Researcher: The target is a DUF2281 domain-containing protein from Desulfobulbus, possibly a single domain of it: MTSTAKPATIINYDILEDLALFLEQYDQLTHEIQQAQVQLDSSPALDPGSPGYEKREEWRTWLHIQIQSKQKAREKLVTALRDQHIQIENLPE

The starting binder is an antibody Fv: VH: QVQLQESGPGLVKPSQTLSLTCSFSGFFSRLIDIEIGWIRQPSGKGLEWLAHIDSDDDKEYNPSLKSRLTISKDTSKNQVSLKITSVTAADTAVYFCARGQDDDKFWGSWGQGTLVTVSS VL: DIQMTQSTSSLSASVGDRVTITCRASQSVSYFLNWYQQKPGKAVKLLIYWANNLQSGVPSRFSGSGSGTDYTLTISSLQQEDFATYFCQQSYNYPYTFGQGTKLEIK

Backbone model:
Amino acid sequence: MTSTAKPATIINYDILEDLALFLEQYDQLTHEIQQAQVQLDSSPALDPGSPGYEKREEWRTWLHIQIQSKQKAREKLVTALRDQHIQIENLPE
Amino acid sequence: QVQLQESGPGLVKPSQTLSLTCSFSGFFSRLIDIEIGWIRQPSGKGLEWLAHIDSDDDKEYNPSLKSRLTISKDTSKNQVSLKITSVTAADTAVYFCARGQDDDKFWGSWGQGTLVTVSS
Amino acid sequence: DIQMTQSTSSLSASVGDRVTITCRASQSVSYFLNWYQQKPGKAVKLLIYWANNLQSGVPSRFSGSGSGTDYTLTISSLQQEDFATYFCQQSYNYPYTFGQGTKLEIK
């Protein structure tokens, strides 16, 4: 007589803590990217020679650098999970 | 949920070395550009930044204390340590560790703090 | 060293009030001005980073503004849980420095 019980997915408890920390950091980076994009959208480039042009360009450049750096940090997180043979589907962009 | 935990001696005698450890959950210390800083607060007073160490082991120290401070990182243990030599009563404070990303220039998460009292 | 001055050390207010806390730097700190909240027995909490960016999980009643040397933290409608001490901090130059704090108390 054979059992028809579905096979259980076995999850190591320590991996759950690591996944929770991964998601926390991933979500924080996503929030920071979104905030930086909102700041860019609300701080459009000024014509050269306009009052405040140089400060506006400095701020916009800083925001672009932050977006790129945080996108790279998120990719490092995903790569580190993949190196542990863990892949997460449907991560927010 | 708490990802930073300070550990310290509680009580230290004058002239001794104060050793502090910040432990953080293991996964993210290998996967991201994490910076760990130490900030202290004497009773009823403001916050004073002491030092930080980034993911590339670049270190910065408060110049007023630099000759007495050593910050170090052990990535295999997910720990950052701070040592303060030749302590006096002025070093009595709550000591916090805090986490940021490299080049973020803010401290996104803080530990609960550990009280260190310097007394005979 | 860049000195950060919070001219008001203690401020009394009632639930529902609009509260503004100010911070002045001894020289321009560009965009690198952060605001933190401290309650007794709890971890310090980041509220605002880079002058006006709201940290994830912080209620929208908190906002930051300012540039150069003069910065403000505003709480649009004060809640019971907002009674705490608030610190500004610059991260433009080393050493990073904090304001002295503004304690927000129940009126």
């Amino acid at each position: 007589m054979t059992s028809t019980a579905k096979p259980a997915t076995i999850i190591n408890y320590d991996i759950l803590e690591d996944l929770a920390l991964f998601l926390e950091q991933y979500d924080q980076l996503t929030h920071e990217i979104q905030q930086a994009q909102v700041q860019l959208d609300s701080s459009p480039a000024l014509d050269p020679g306009s009052p405040g042009y140089e400060k506006r360009e400095e701020w916009r450049t800083w925001l672009h650098i932050q977006i790129q750096s945080k996108q790279k940090a998120r990719e490092k997180l995903v790569t580190a999970l993949r190196d542990q043979h863990i892949q997460i589907e449907n991560l927010p962009e | 949920q708490v990802q930073l935990q300070e550990s310290g001696p509680g009580l230290v005698k004058p002239s001794q070395t104060l050793s502090l450890t910040c432990s953080f959950s293991g996964f993210f210390s290998r996967l991201i550009d994490i910076e760990i800083g130490w900030i202290r607060q004497p009773s009823g007073k403001g916050l004073e930044w002491l030092a930080h160490i980034d993911s590339d082991d670049d270190k910065e120290y408060n110049p007023s204390l630099k000759s007495r401070l050593t910050i170090s990182k052990d990535t295999s243990k997910n720990q950052v340590s701070l040592k303060i030599t030749s302590v006096t009563a002025a070093d009595t404070a709550v000591y916090f560790c805090a986490r940021g990303q490299d080049d973020d220039k803010f401290w996104g998460s803080w530990g609960q703090g550990t009280l260190v009292t310097v007394s005979s | 060293d860049i000195q950060m001055t919070q001219s008001t050390s203690s401020l009394s207010a009632s639930v529902g009030d609009r509260v503004t806390i100010t911070c002045r730097a001894s020289q321009s700190v560009s965009y690198f001005l952060n605001w933190y909240q401290q309650k007794p027995g709890k971890a310090v909490k980041l509220l605002i980073y880079w002058a006006n960016n709201l940290q994830s999980g912080v209620p929208s009643r908190f906002s930051g503004s300012g540039s150069g040397t003069d910065y403000t933290l505003t709480i649009s409608s004060l809640q019971q849980e907002d009674f705490a001490t608030y610190f500004c901090q610059q991260s433009y130059n080393y050493p990073y420095t904090f304001g002295q704090g503004t304690k927000l108390e129940i009126k």

Where do they meet?

Modeller: On the target's helices, where a polar stretch from Gln25 to Gln39 is joined by Trp59, Trp62, Lys70 and Leu77. Numbering is sequential along each chain, not an antibody scheme. All structures and binding effects here are computer predictions, not laboratory measurements.

Researcher: With the starting design as the template, what does heavy p.Ile32Leu do?

Modeller: Heavy Ile32, in CDR-H1, rests against target Gln25 and Leu77. The candidate ranks about the same and is not kept. Leucine touches the same pair, so the two hydrophobic shapes seem interchangeable here.

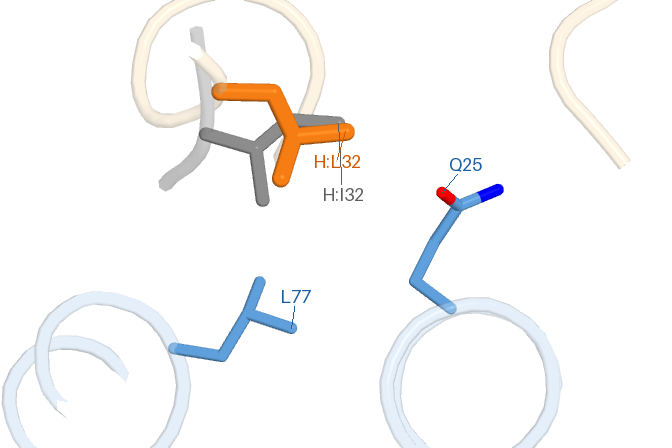
Heavy p.Ile32Leu, with the old side chain gray, the new one orange, and target Gln25 and Leu77 blue. Throughout, dashed lines are the polar contacts of just the one model drawn; only those that persist from model to model count as bonds in the text.

Researcher: And light p.Tyr49Asn?

Modeller: This framework tyrosine only grazes target His31, Glu32 and Gln35. The candidate ranks lower, so the template stays. No reliable placement emerges, and the faint original contacts do not explain the loss.

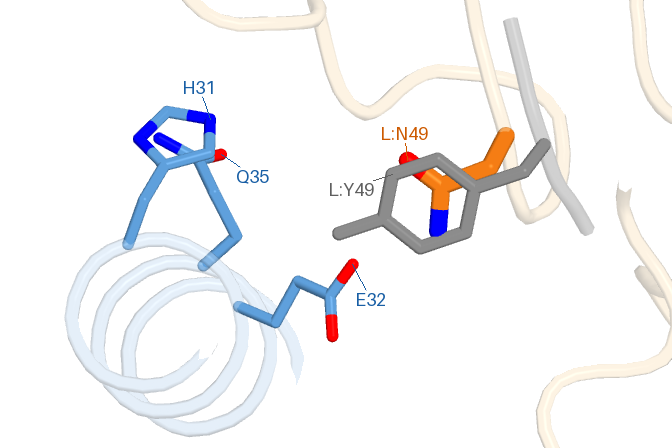
Light p.Tyr49Asn with target His31, Glu32 and Gln35.

Researcher: What about heavy p.Phe27Val with heavy p.Asp33Asn?

Modeller: In CDR-H1, Phe27 lies against target Asp18 and Gln84, while Asp33 forms a salt bridge with target Lys76. The ranking hardly moves, and neither replacement is kept. The binder shifts: its valine brushes target Asp14, and its asparagine meets target Leu77 and makes a backbone hydrogen bond to Gln25. New contacts may offset those lost.

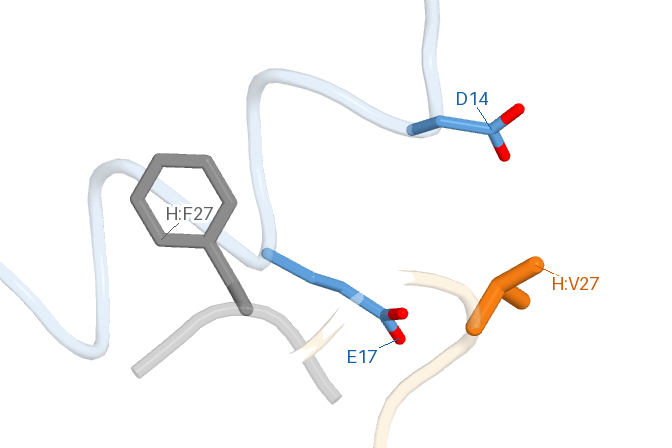
Heavy p.Phe27Val near target Asp14 and Glu17, with the old binder laid onto the new pose.

Researcher: How does heavy p.Asp103Phe fare?

Modeller: Heavy Asp103, in CDR-H3, skims target Trp62 and Gln66. The candidate is level with the template, which stays. Phenylalanine leans on target Trp62 and makes a backbone hydrogen bond to Gln66, but these added contacts bring no evident benefit.

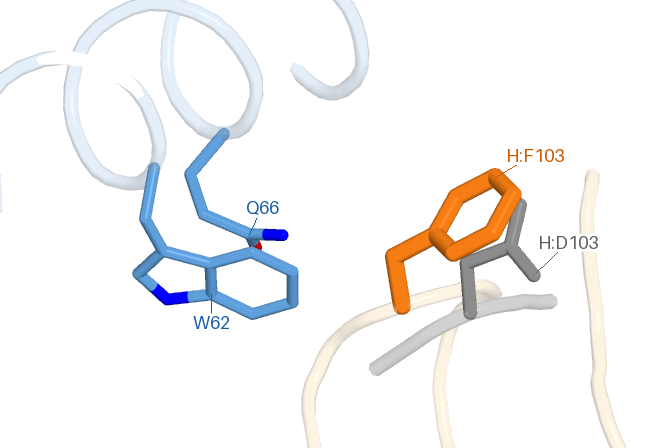
Heavy p.Asp103Phe with target Trp62 and Gln66.

Researcher: Suppose light p.Tyr31Arg accompanies light p.Tyr49Asn.

Modeller: Light Tyr31, in CDR-L1, sits against target Trp59 and hydrogen-bonds to the backbone there and at Lys55. Light Tyr49 has its faint contacts around target Glu32. This pair is inferior by the score and is dropped. Its pose is uncertain. Since the asparagine ranks lower alone, the arginine cannot be assigned the blame.

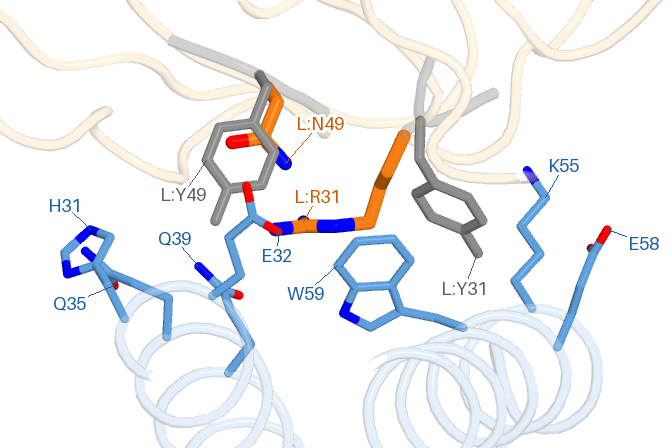
Light p.Tyr31Arg and p.Tyr49Asn with target His31, Glu32, Gln35, Lys55 and Trp59.

Researcher: What happens with heavy p.Asp104Arg and light p.Trp50Tyr?

Modeller: Heavy Asp104, in CDR-H3, forms a salt bridge with target Lys70 but sits near the like charge of target Glu32. Light Trp50, in CDR-L2, contacts target Trp59, Trp62 and Gln66. The modelled interaction gets weaker, and the template stands. There is no dependable pose to interpret. Arginine might repel the lysine, or tyrosine might cover the tryptophans less well.

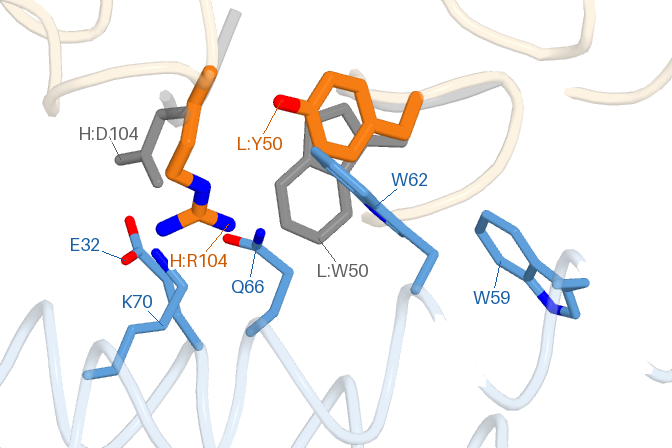
Heavy p.Asp104Arg and light p.Trp50Tyr laid onto the earlier pose, with target Glu32, Trp59, Trp62 and Lys70.

Researcher: And heavy p.Asp104Ser?

Modeller: It replaces that same aspartate near target Glu32 and Lys70. The candidate ranks far higher and becomes the template. Serine hydrogen-bonds to both, while heavy Ile32 and Gln101 gain hydrogen bonds to target Gln25. A small neutral hydroxyl probably suits a spot between opposite charges, where either charge would repel one neighbour.

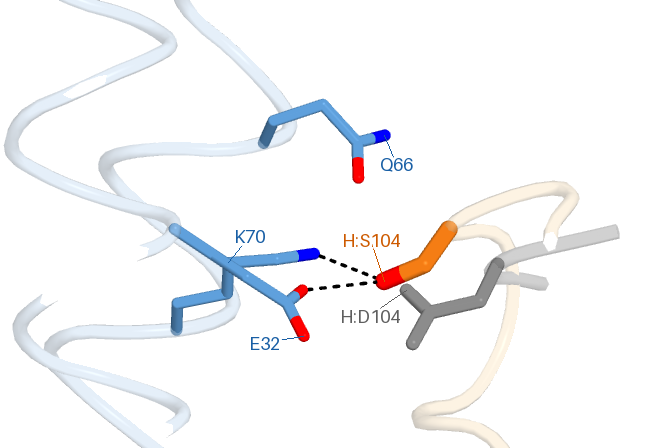
Heavy p.Asp104Ser with target Glu32, Gln66 and Lys70.

Researcher: What does heavy p.Ile32Glu do?

Modeller: Heavy Ile32 now touches target Lys76 and Leu77, with a backbone hydrogen bond to Gln25. The modelled interaction gets much weaker, so isoleucine stays. Glutamate ends up near target Asp83, and heavy Gln101 loses its bond to target Gln25. Charge repulsion and lost hydrophobic contact are the likely costs.

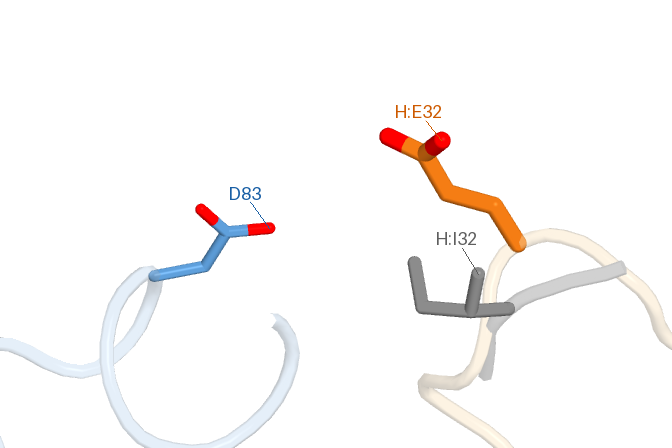
Heavy p.Ile32Glu near target Asp83, with the old binder laid onto the new pose.

Researcher: How about heavy p.Ile32Leu together with light p.Asn53Leu?

Modeller: The isoleucine has those same contacts, and light Asn53, in CDR-L2, hydrogen-bonds to target Gln35 and Gln39. The candidate ranks far lower and is set aside. Heavy Leu32 meets target Gln25 and Leu77, while light Leu53 touches target Gln35 and Gln39 without bonding to them. Those lost bonds are a plausible cause, though this candidate does not separate the replacements.

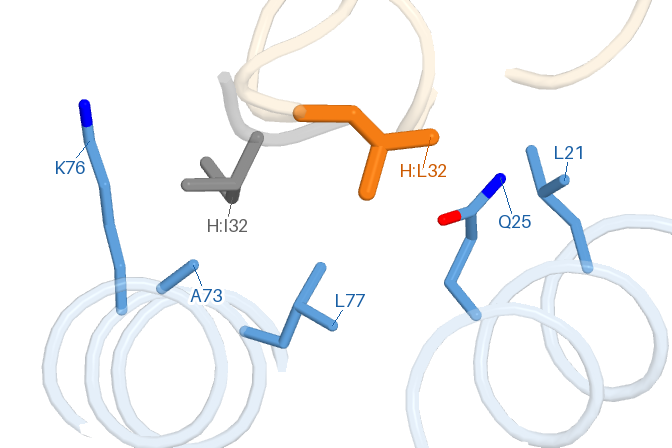
Heavy p.Ile32Leu with target Gln25, Lys76 and Leu77.

Researcher: What of light p.Phe32Met with light p.Tyr49Arg?

Modeller: Light Phe32, in CDR-L1, nestles against target Trp59 and Trp62. Light Tyr49 now hydrogen-bonds to target His31 and also contacts Gln35. By the score this candidate is far inferior, and the template holds. The binder cannot be placed with confidence, so a need for one or both aromatic rings is only an inference.

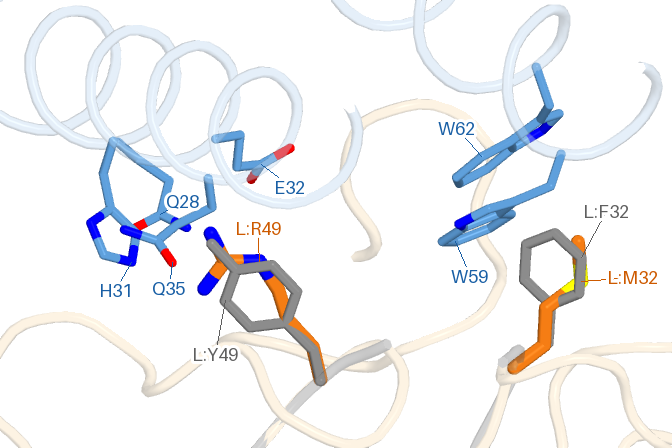
Light p.Phe32Met and p.Tyr49Arg laid onto the earlier pose, with target His31, Gln35, Trp59 and Trp62.

Researcher: And heavy p.Gln101Asn with light p.Tyr31His?

Modeller: Heavy Gln101, in CDR-H3, hydrogen-bonds to target Gln25 and touches Leu29, while light Tyr31 rests on target Trp59. The candidate ranks higher, and both replacements enter the template. Asparagine keeps both partners and adds a hydrogen bond to target Glu32, and histidine stays on target Trp59. Heavy Asp33 switches its salt bridge from target Lys76 to Lys70. The shorter amide may fit this polar network better, but neither replacement is tested alone.

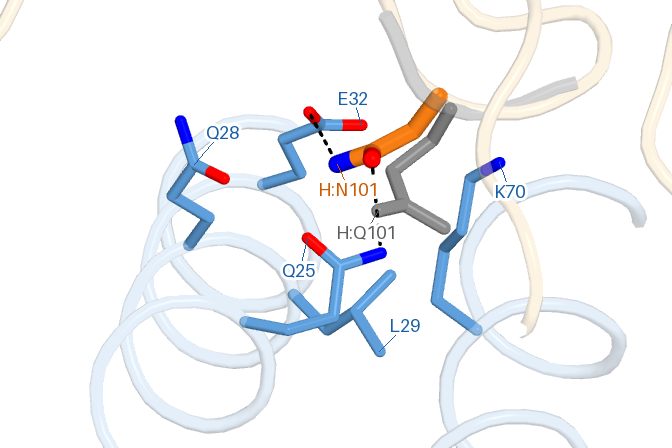
Heavy p.Gln101Asn with target Gln25, Leu29, Glu32 and Lys70.

Researcher: What comes of heavy p.Ile32Leu plus heavy p.Gly108Phe?

Modeller: Heavy Ile32 still meets target Gln25, Lys76 and Leu77, whereas Gly108, in CDR-H3, has no consistent partner. The modelled interaction is essentially unchanged, so the template remains. Leucine contacts target Gln25, and phenylalanine reaches target Gln28. The extra bulk appears tolerated without being useful.

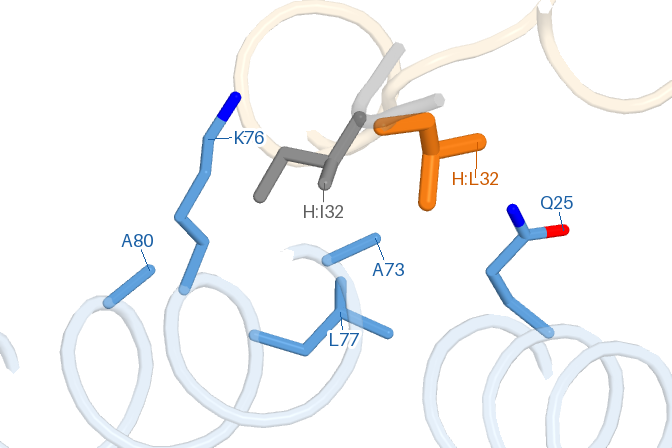
Heavy p.Ile32Leu with target Gln25, Lys76, Leu77 and Ala80.

Researcher: How does light p.Phe32Met fare with light p.Tyr49Glu?

Modeller: The phenylalanine lies against target Trp59 and Trp62, and the tyrosine against target His31 and Gln35. The pair ranks far lower and is discarded. Its placement is unresolved. Both charges at light 49 fare poorly, which may reflect the missing ring, although the methionine accompanies both and could be responsible.

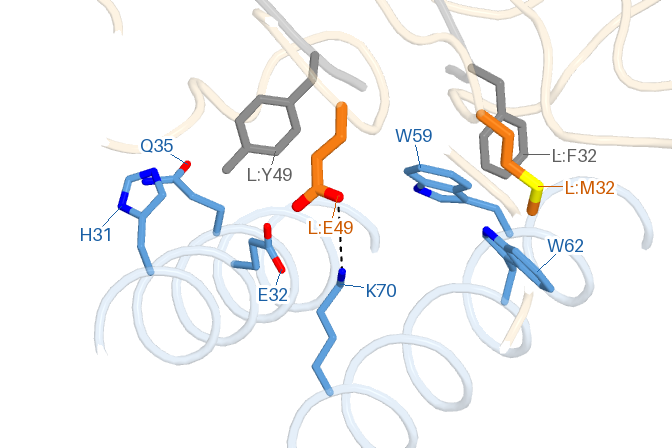
Light p.Phe32Met and p.Tyr49Glu with target His31, Glu32, Gln35, Trp59 and Trp62.

Researcher: What about heavy p.Arg30Ser with light p.Asn53Ser?

Modeller: Heavy Arg30, in CDR-H1, only brushes target Ala80 and Asp83. Light Asn53 hydrogen-bonds to target Gln35 and Gln39. The modelled interaction gets stronger, making this the template. Heavy Ser30 has no lasting contact. Light Ser53 keeps both bonds and lies against target Gln35 instead of Gln39, while light Gln55 regains a hydrogen bond to target Gln28. The smaller polar residue may let CDR-L2 settle better.

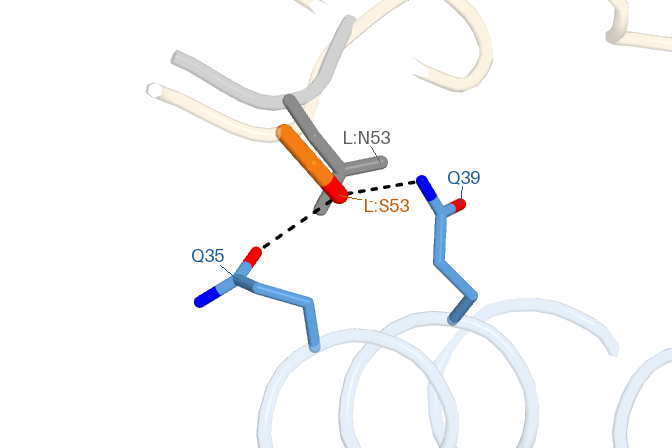
Light p.Asn53Ser with target Gln35 and Gln39.

Researcher: And light p.Ser53Asn on its own?

Modeller: Light Ser53 bonds to both of those glutamines. The reversal is inferior by the score, so serine stays. Asparagine makes both bonds too, but leans toward target Gln39 again. This isolates a benefit from serine, probably one of size or geometry.

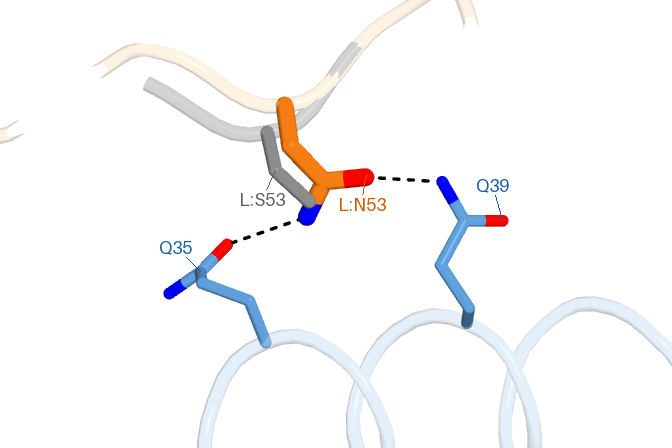
Light p.Ser53Asn with target Gln35 and Gln39.

Researcher: What if heavy p.Ser104Asp joins light p.Ser53Asn?

Modeller: Heavy Ser104 hydrogen-bonds to target Glu32 and Lys70, and light Ser53 to target Gln35 and Gln39. The candidate ranks lower, and both serines remain. Light Asn53 keeps only the bond to target Gln39. Aspartate recovers its salt bridge but again approaches target Glu32, which loses its bond to heavy Asn101. That fits charge repulsion, though both replacements may contribute.

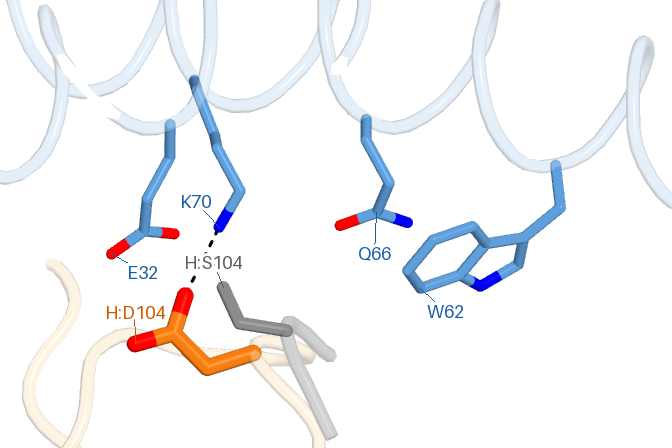
Heavy p.Ser104Asp with target Glu32, Trp62, Gln66 and Lys70.

Researcher: What does light p.Ser53Leu do?

Modeller: It removes the hydroxyl bonded to target Gln35 and Gln39. The modelled interaction gets much weaker, and the template is kept. Leucine touches both glutamines but bonds to neither, likely leaving their amides against a surface that cannot satisfy them.

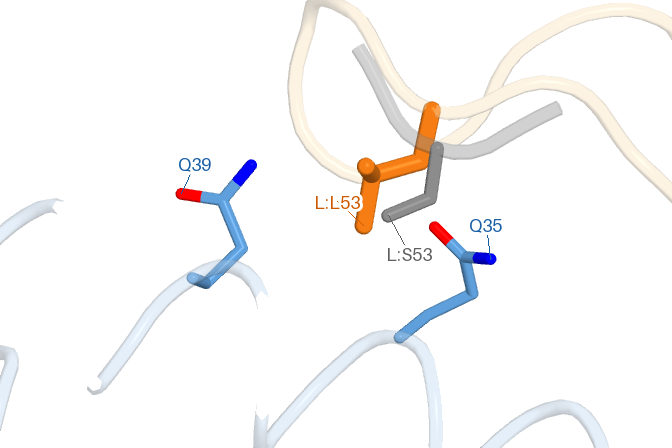
Light p.Ser53Leu with target Gln35 and Gln39.

Researcher: And light p.Ser53Glu with light p.Ser56Asn?

Modeller: Light Ser53 engages the same glutamines, while Ser56, also in CDR-L2, rests on target His31. This candidate ranks lower and is not adopted. Asparagine preserves the histidine contact. Glutamate bonds only to target Gln39, and light Trp50 loses its backbone hydrogen bond to that residue. A longer, charged side chain may fit poorly, but its effect is not isolated.

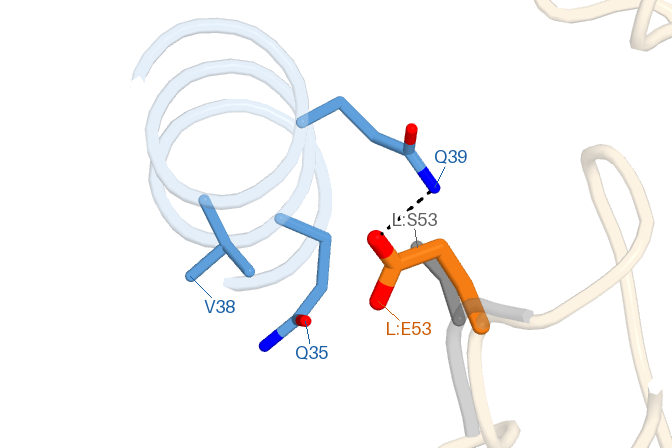
Light p.Ser53Glu with target Gln35, Val38 and Gln39.

Researcher: Which design is best overall?

Modeller: The template carrying heavy p.Arg30Ser, p.Gln101Asn and p.Asp104Ser with light p.Tyr31His and p.Asn53Ser. It ranks far higher than the start, and its interface is confidently predicted: VH: QVQLQESGPGLVKPSQTLSLTCSFSGFFSSLIDIEIGWIRQPSGKGLEWLAHIDSDDDKEYNPSLKSRLTISKDTSKNQVSLKITSVTAADTAVYFCARGNDDSKFWGSWGQGTLVTVSS VL: DIQMTQSTSSLSASVGDRVTITCRASQSVSHFLNWYQQKPGKAVKLLIYWANSLQSGVPSRFSGSGSGTDYTLTISSLQQEDFATYFCQQSYNYPYTFGQGTKLEIK

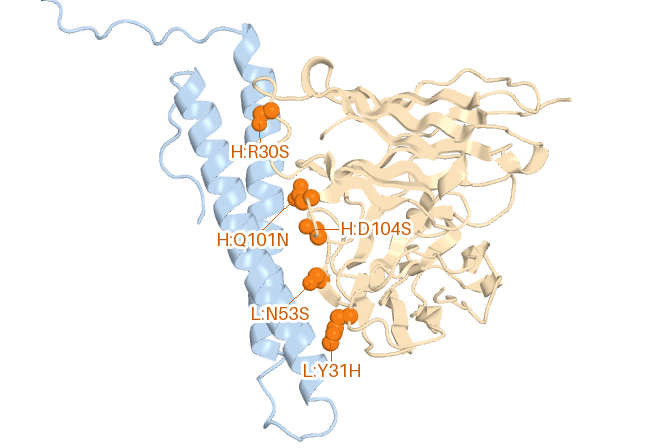
The whole final complex, with the target pale blue, the binder pale orange and side chains that differ from the start as orange spheres.

Researcher: So what does this target want from a binder?

Modeller: The predictions favor small, neutral hydrogen-bonding side chains at its polar sites. The clearest cases are serine at heavy 104, between target Glu32 and Lys70, and serine at light 53, facing target Gln35 and Gln39. Asparagine at heavy 101 links target Gln25 and Glu32, although its gain comes in a pair of replacements.

They also favor keeping light Tyr49 beside target His31, and isoleucine or leucine at heavy 32 near target Gln25 and Leu77. Light Phe32 and Trp50 cover target Trp59 and Trp62 and seem worth preserving, though that evidence comes only from paired changes.

The predictions argue against a negative charge at heavy 32 or 104, and against leucine at light 53. Added aromatic bulk at heavy 103 or 108 makes new contacts but shows no predicted gain.